# Interface mutations in a minibinder against a ribonuclease HI family protein

The target is a ribonuclease HI family protein from an Anaerolineae bacterium.

Target sequence: MPLHFVADEVEGRADYTIIFDGGSQGNPGPGYGSYALVRERDGKRRLVRLDFGRQMTNNEAEYEALIAGLQGLIERIEAAGRSPGDFTVEVRGDSALVMHQVEGTWKAKDDRMRLLRNRVRELLARFKAHRLVLQGREETVGALGH

Starting binder sequence: SPAKDRRVAYEHALAEAVPAGRAAGKSPEEIRELLEAKGRELAAGIRSPQVLRELEDGLEDVEKYMP

The two are predicted to dock like this:
């Protein structure tokens, strides 16, 4: 699947890229996920595996993986004495629902989805600018080593 | 998982088909019929009840969030 820019506030290459993936065993079922953080200036990568330890839907797990990735990046930036407001971030994933709900082109109709979408928006707003890239499943699997 | 691969394919098809259908002047009913046909296409050939149930659950979830 070709890359699809769902939102693009970033001029050129972002400072950081987050790739995320989430899922559950059953819908609902035990939730799991992963994310990668990429520092684009030198290509340094960090891969994190997630076990959410509770029942959730597939879409909840997608959101939770993205939230974890955004929180993890912010924590690392702040641990280095910097502000996320100094940096741009690109978010990549294959969840069309998450990307479009965060952007606002698809409605978030229930309270749980609205809370998760709002949390992602709050975290993204901490950065100077962001880009949302909807990519194919093969790109996500390749990036996260599934 | 095969179910996730198929759910991703369906979501991406929705993300393309809804704007394309609207640009071609299709009614909401015509667009819904296209989405239902795509869901049946993706379910065709699935023999595992677990995979089919996961796909159907995922398709239902996405449909609730479409404009």
């Amino acid at each position: 699947m070709p890359l699809h820019f769902v939102a693009d506030e970033v001029e050129g290459r972002a400072d950081y890229t987050i790739i995320f993936d989430g899922g559950s065993q059953g819908n609902p079922g035990p939730g799991y996920g992963s994310y990668a953080l990429v520092r684009e200036r030198d290509g340094k990568r960090r891969l994190v595996r997630l076990d959410f330890g509770r029942q959730m839907t597939n879409n909840e797990a997608e959101y939770e993986a993205l939230i974890a990735g955004l929180q993890g990046l912010i924590e690392r930036i702040e641990a280095a004495g910097r502000s996320p407001g100094d940096f741009t971030v690109e978010v990549r994933g294959d969840s069309a629902l998450v990307m479009h709900q965060v952007e606002g082109t698809w409605k978030a109709k229930d309270d749980r989805m609205r809370l998760l979408r709002n949390r992602v928006r709050e975290l993204l707003a901490r950065f100077k600018a962001h880009r949302l890239v909807l990519q194919g499943r093969e790109e996500t699997v390749g990036a996260l080593g599934h | 998982s095969p179910a996730k691969d198929r759910r991703v394919a369906y979501e991406h098809a929705l993300a393309e088909a809804v704007p394309a259908g609207r640009a071609a002047g299709k009614s909401p009913e015509e667009i819904r019929e296209l989405l239902e046909a795509k869901g049946r296409e993706l379910a065709a050939g699935i023999r595992s009840p677990q995979v089919l149930r996961e796909l159907e659950d995922g398709l239902e979830d996405v449909e609730k969030y479409m404009p």

Every structure and outcome described here is a computational prediction, not a laboratory measurement.

## Contacts along the first and third helices

The first mutant changes binder Arg7, which hydrogen-bonds to target Asn58 from the first helix, to Asn. It shows poorer predicted binding, and the starting design remains the parent sequence. No reliable pose emerges, but asparagine may be too short to reach the same partner.

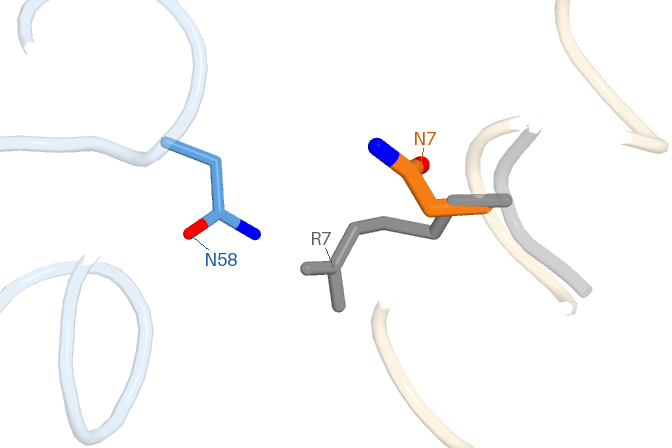
Arg7 to Asn beside target Asn58, with the old side chain in gray, the new one in orange and the target in blue. Here and below, any dashes link polar atoms that lie close in one sampled model; some don't hold up in repeat predictions, and the text doesn't count them.

Arg22 to Lys is paired with Lys64 to Asp. Arg22 has no stable target contact, while the backbone of Lys64, in the third helix, hydrogen-bonds to target Lys109. The modelled hold on the target is looser. The mutant's placement is uncertain, although the charge reversal is a likelier cause than the conservative exchange.

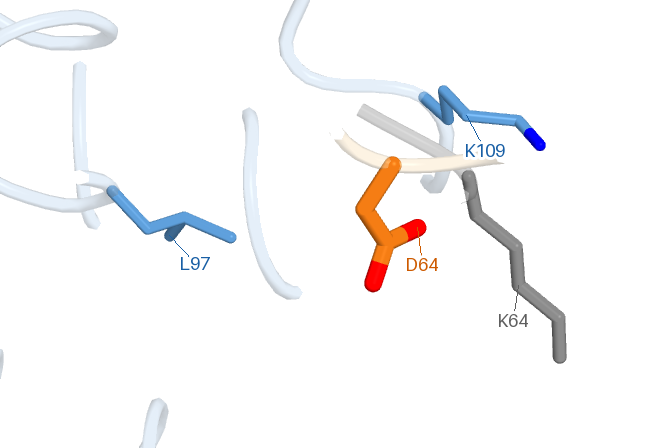
Lys64 to Asp, with target Leu97 and Lys109.

Ala15 to Asp alters a residue that grazes target Ala96, His100 and Trp106. Upon this mutation, the complex is predicted to form less readily. Its new contacts cannot be assigned, but a carboxylate is plausibly costly to shield from water beside this largely nonpolar patch.

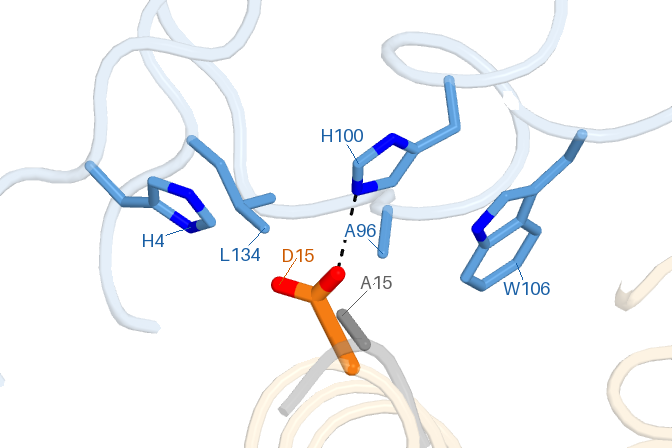
Ala15 to Asp, with target Ala96, His100 and Trp106.

Tyr65 to Ser comes with Met66 to Ala. Tyr65 lies against target Leu97, Lys109 and Met113 and hydrogen-bonds to target Asp110 and, backbone to backbone, Lys107; Met66 rests on target Trp106. The double mutant shows poorer computed binding. Shrinking both neighbours may remove too much packing in this parent sequence, though no dependable pose confirms it.

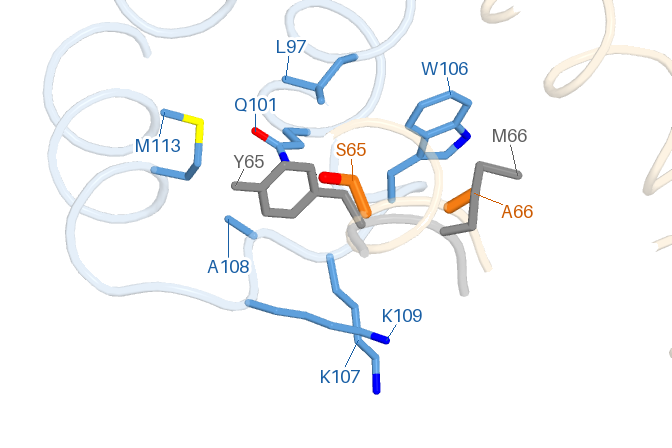
Tyr65 to Ser and Met66 to Ala, with target Leu97, Trp106, Lys109 and Met113.

Glu11 to Arg replaces a residue that sits against target Ala96 and hydrogen-bonds to its backbone. The predicted hold is much looser. The binder has no well-defined position, perhaps because arginine is bulkier and cannot accept a hydrogen bond from a backbone amide as a carboxylate can.

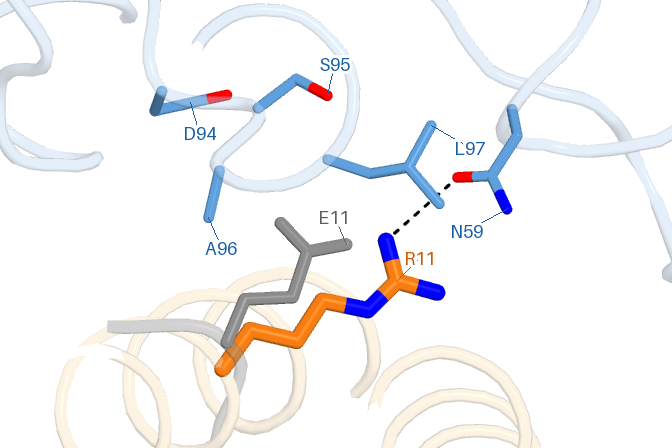
Glu11 to Arg, with target Asp94, Ser95, Ala96 and Leu97.

Glu11 to His and Lys64 to Ile alter the residues bonded to target Ala96 and Lys109, respectively. With both mutations, the complex is expected to form far less readily. Its geometry is unresolved and the effects cannot be separated, but the result again suggests that position 11 suits glutamate.

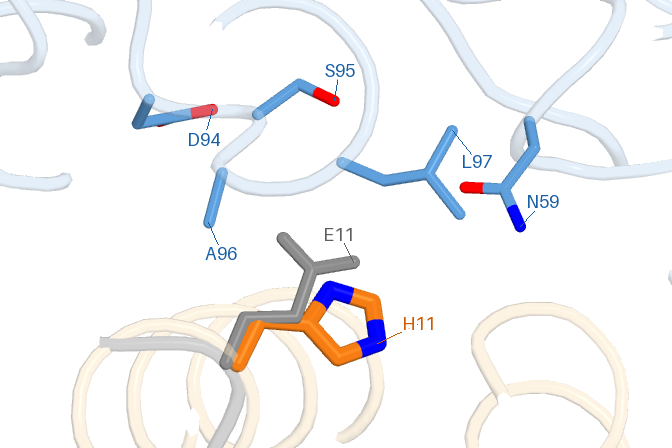
Glu11 to His, with target Ser95, Ala96 and Leu97.

Val8 to Glu is combined with Tyr65 to Arg. Val8 nestles against target Asp94 and Arg137, and Tyr65 covers the patch around target Leu97 and Lys109. This mutant shows much poorer predicted binding. Without a trustworthy pose, repulsion is only a conjecture: the mutations could put an acid beside target Asp94 and a base beside target Lys109.

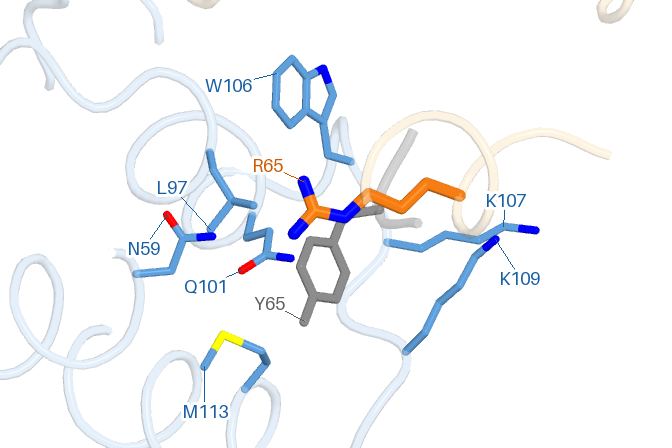
Tyr65 to Arg, laid onto the earlier design's pose, with target Leu97, Trp106 and Lys109.

The same two residues, with the same contacts, next undergo Val8 to His and Tyr65 to Leu. The computed hold is far looser. No convincing arrangement is found; histidine may crowd the space that valine fills, but the leucine could also contribute.

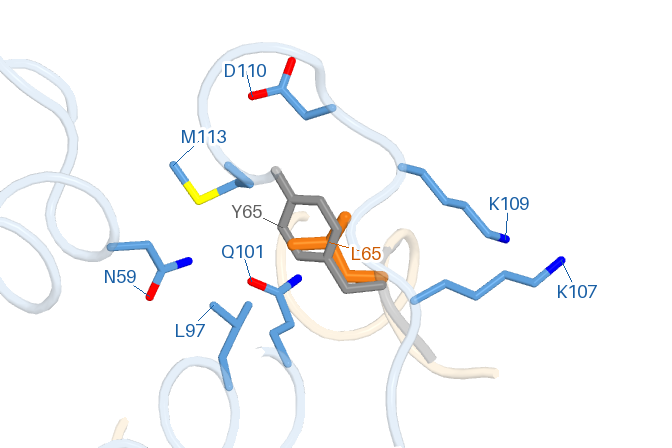
Tyr65 to Leu, with target Leu97, Lys109, Asp110 and Met113.

## The third helix and its surroundings

Still in the starting design, Arg22 to Lys is joined by Met66 to Ala. Of the old residues, only Met66 has a steady partner, target Trp106. Upon these mutations, the complex is predicted to form more readily, and this mutant becomes the parent sequence.

Lys22 has no steady partner either, but the Ala66 backbone bonds to target Lys109, and Glu11 meets target Ser95. Binder Asp57 loses its packing against target Asn27, and Tyr65 its backbone bond to target Lys107. A smaller residue may let the helix end settle differently, though neither mutation is isolated. Each appeared earlier in a less favoured pair, so a pair's outcome need not apply to both members.

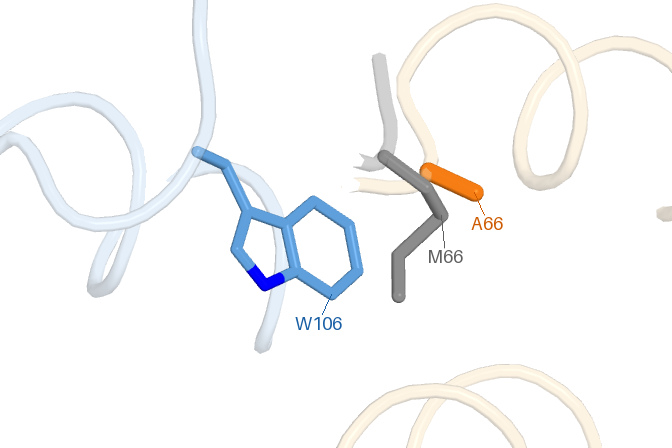
Met66 to Ala, with target Trp106.

Gly39 to Ala, in the second helix, and Leu52 to Ala, in the third, change residues without lasting target contacts. The mutant shows poorer modelled binding. Neither alanine engages the target. Ala15 gains contact with target Trp106, while the links from Glu11 to target Ser95 and Ala66 to target Lys109 disappear, possibly through altered packing within the binder.

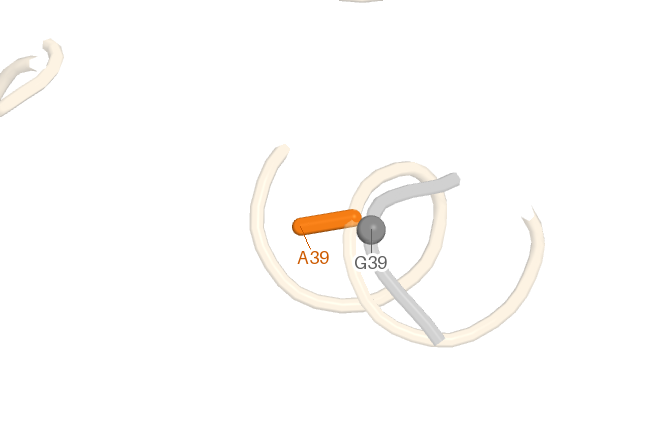
Gly39 to Ala, with no target residue near enough to draw.

Lys64 to Asp is now made alone. In this parent sequence, Lys64 bonds through its backbone to target Lys109 and forms a salt bridge with target Asp110, close to target Arg112. The predicted hold is much looser. Asp64 only brushes the target; Tyr65 gains contact with target Trp106 but loses its bond to target Asp110, and Glu11 and Asp57 also lose contacts. Replacing the partner of an acid with another acid probably unsettles this end of the helix.

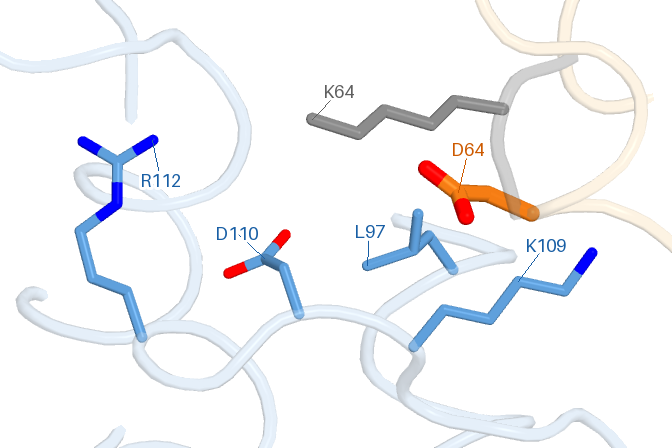
Lys64 to Asp, with target Lys109, Asp110 and Arg112.

Glu63 to Ile changes the adjacent residue, which has no regular target partner. The complex is computed to form more readily, and the mutation is carried forward. Ile63 also lacks a partner, so the effect appears indirect. Ala15 meets target Trp106, Asp57 hydrogen-bonds to target Asn27 and Asp61 rests on target Leu97, although Glu11 loses its contacts with target Ser95 and Ala96.

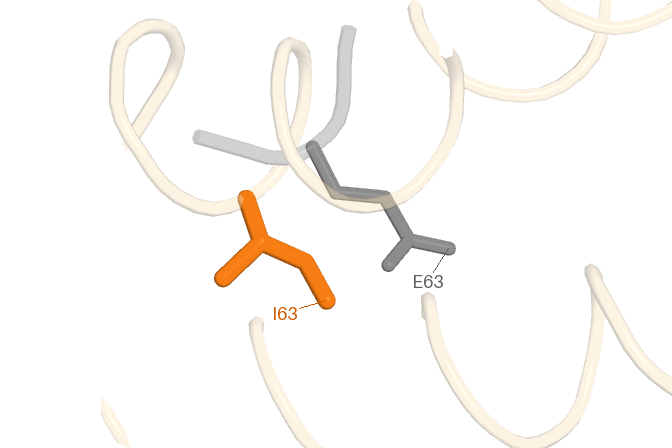
Glu63 to Ile, with no target residue within drawing distance.

Gly58 to Thr accompanies Tyr65 to Ser. Gly58 makes no stable contact, whereas Tyr65 now lies across target Leu97, Trp106, Ala108, Asp110 and Met113, with hydrogen bonds to target Lys107 and Asp110. The mutant shows better predicted binding and becomes the parent sequence.

Ser65 keeps the contact with target Trp106 and the backbone pairing with target Lys107, and adds hydrogen bonds to that backbone and to target Gln101. Thr58 has no steady partner, but Arg7 regains target Asn58 and Glu11 regains target Ala96. A small hydroxyl may suit this polar edge. Since the same serine fared worse alongside Ala66 in the starting design, the gain may depend on Thr58 or the other intervening mutations.

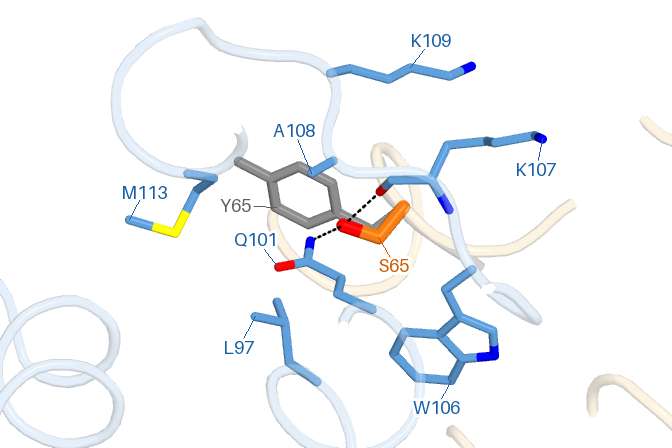
Tyr65 to Ser, with target Gln101, Trp106 and Lys107.

## The first helix and the interface rim

Glu11 to Asp, Glu16 to Gln and Ala66 to His are made together. Glu11 bonds to the backbone of target Ala96 and Leu97, Glu16 has no fixed partner, and Ala66 skims target Trp106. The modelled hold is far looser. Asp11 keeps the bonds, Gln16 stays free and His66 leans on target Trp106, but the binder shifts, losing the packing of Lys4 on target Arg137 and Pro67 on target Trp106. The shorter acid may pull the helix out of place, or the histidine may push it.

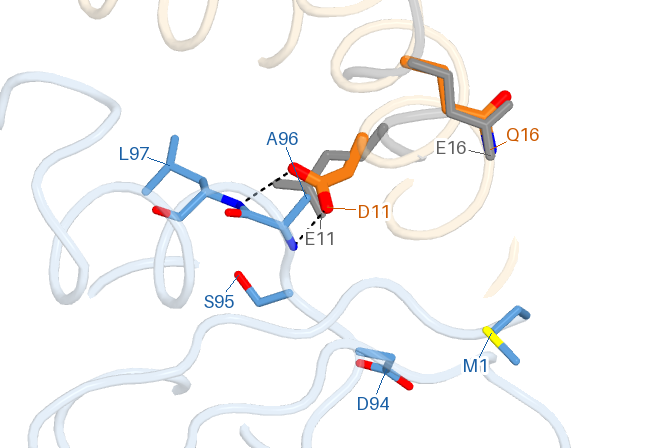
Glu11 to Asp and Glu16 to Gln, with target Met1, Ala96 and Leu97.

Tyr10 to Phe removes a hydroxyl from a residue with no persistent target contact. The complex is predicted to form about as readily, and the parent sequence is retained. Phe10 likewise has no partner, suggesting that the hydroxyl matters little.

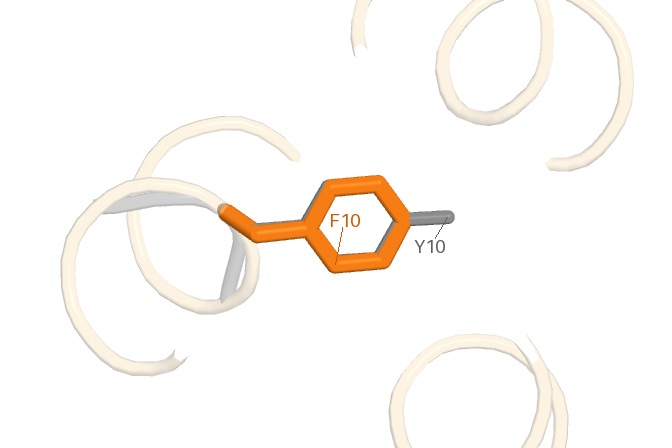
Tyr10 to Phe, with no target residue close enough to show.

Glu16 to Asp and Pro19 to Thr, in the first helix, come with Ser27 to Thr in the following loop. None of the old residues consistently touches the target. The mutant shows better computed binding, and all three mutations are kept. The new residues make no steady contacts, but Lys22 now bonds to the backbone of target Thr105, while Pro67 leaves target Trp106. Removing a proline may relax the helix, although its contribution is not isolated.

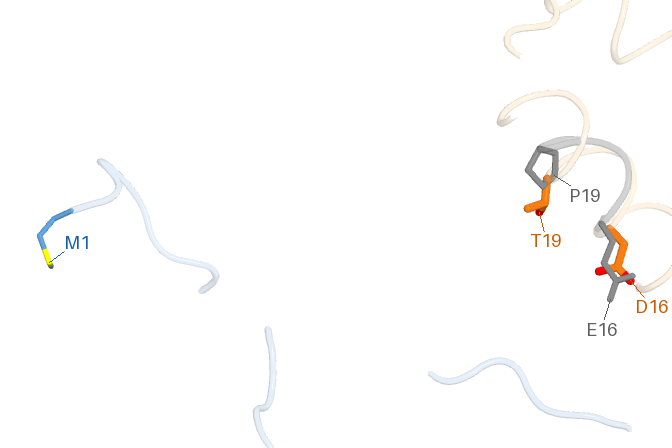
Glu16 to Asp and Pro19 to Thr, with target Met1.

Val8 to Glu is paired with Asp61 to Ser. Val8 lies against target Asp94 and Arg137, and Asp61 now hydrogen-bonds to target Asn59. The expected hold is much looser. Both new residues keep these contacts, but Glu8 brings its charge close to target Asp94, while Lys22 loses target Thr105 and Ala66 loses target Trp106. Repulsion between the acids is the likeliest cause, though Ser61 may share in the effect.

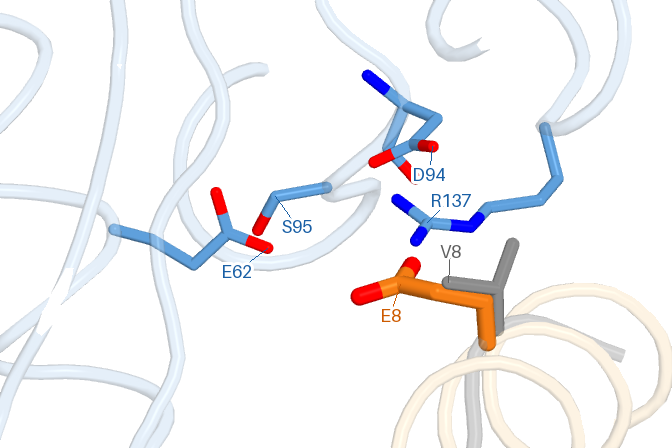
Val8 to Glu, with target Glu62, Asp94 and Arg137.

## The interface as a whole

The best design carries Glu16 to Asp, Pro19 to Thr, Arg22 to Lys, Ser27 to Thr, Gly58 to Thr, Glu63 to Ile, Tyr65 to Ser and Met66 to Ala. Its interface is modelled with confidence, and its predicted binding is far better than that of the starting design.

Final binder sequence: SPAKDRRVAYEHALADAVTAGKAAGKTPEEIRELLEAKGRELAAGIRSPQVLRELEDTLEDVIKSAP

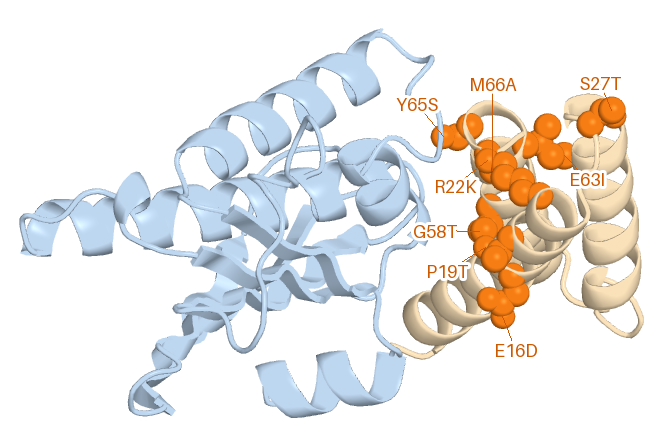
The final complex, with the target in pale blue, the binder in pale orange and side chains that differ from the start as orange spheres.

The predictions favour a first helix that keeps its original contact residues. Lys4 forms salt bridges with target Asp21 and Glu62, Asp5 pairs with target Arg137, and His12 bonds to the backbone of target Asp94, although none of these is varied. The mutants point to a long hydrogen-bond donor at position 7, a compact nonpolar residue at 8, glutamate at 11 for the backbone of target Ala96 and Leu97, and a small nonpolar residue at 15 against target Trp106.

On the third helix, the favoured design offers polar groups at 57 and 61 to target Asn27 and Asn59, retains Lys64, and sets Val62, Ser65 and Ala66 against target Trp106, with the serine favoured only in its later context. The predictions argue against acids at 8, 15 and 64, and against arginine, and probably histidine or aspartate, at 11. They also favour exploring positions outside the interface, such as 63, where a mutation can improve modelled binding without a steady contact of its own.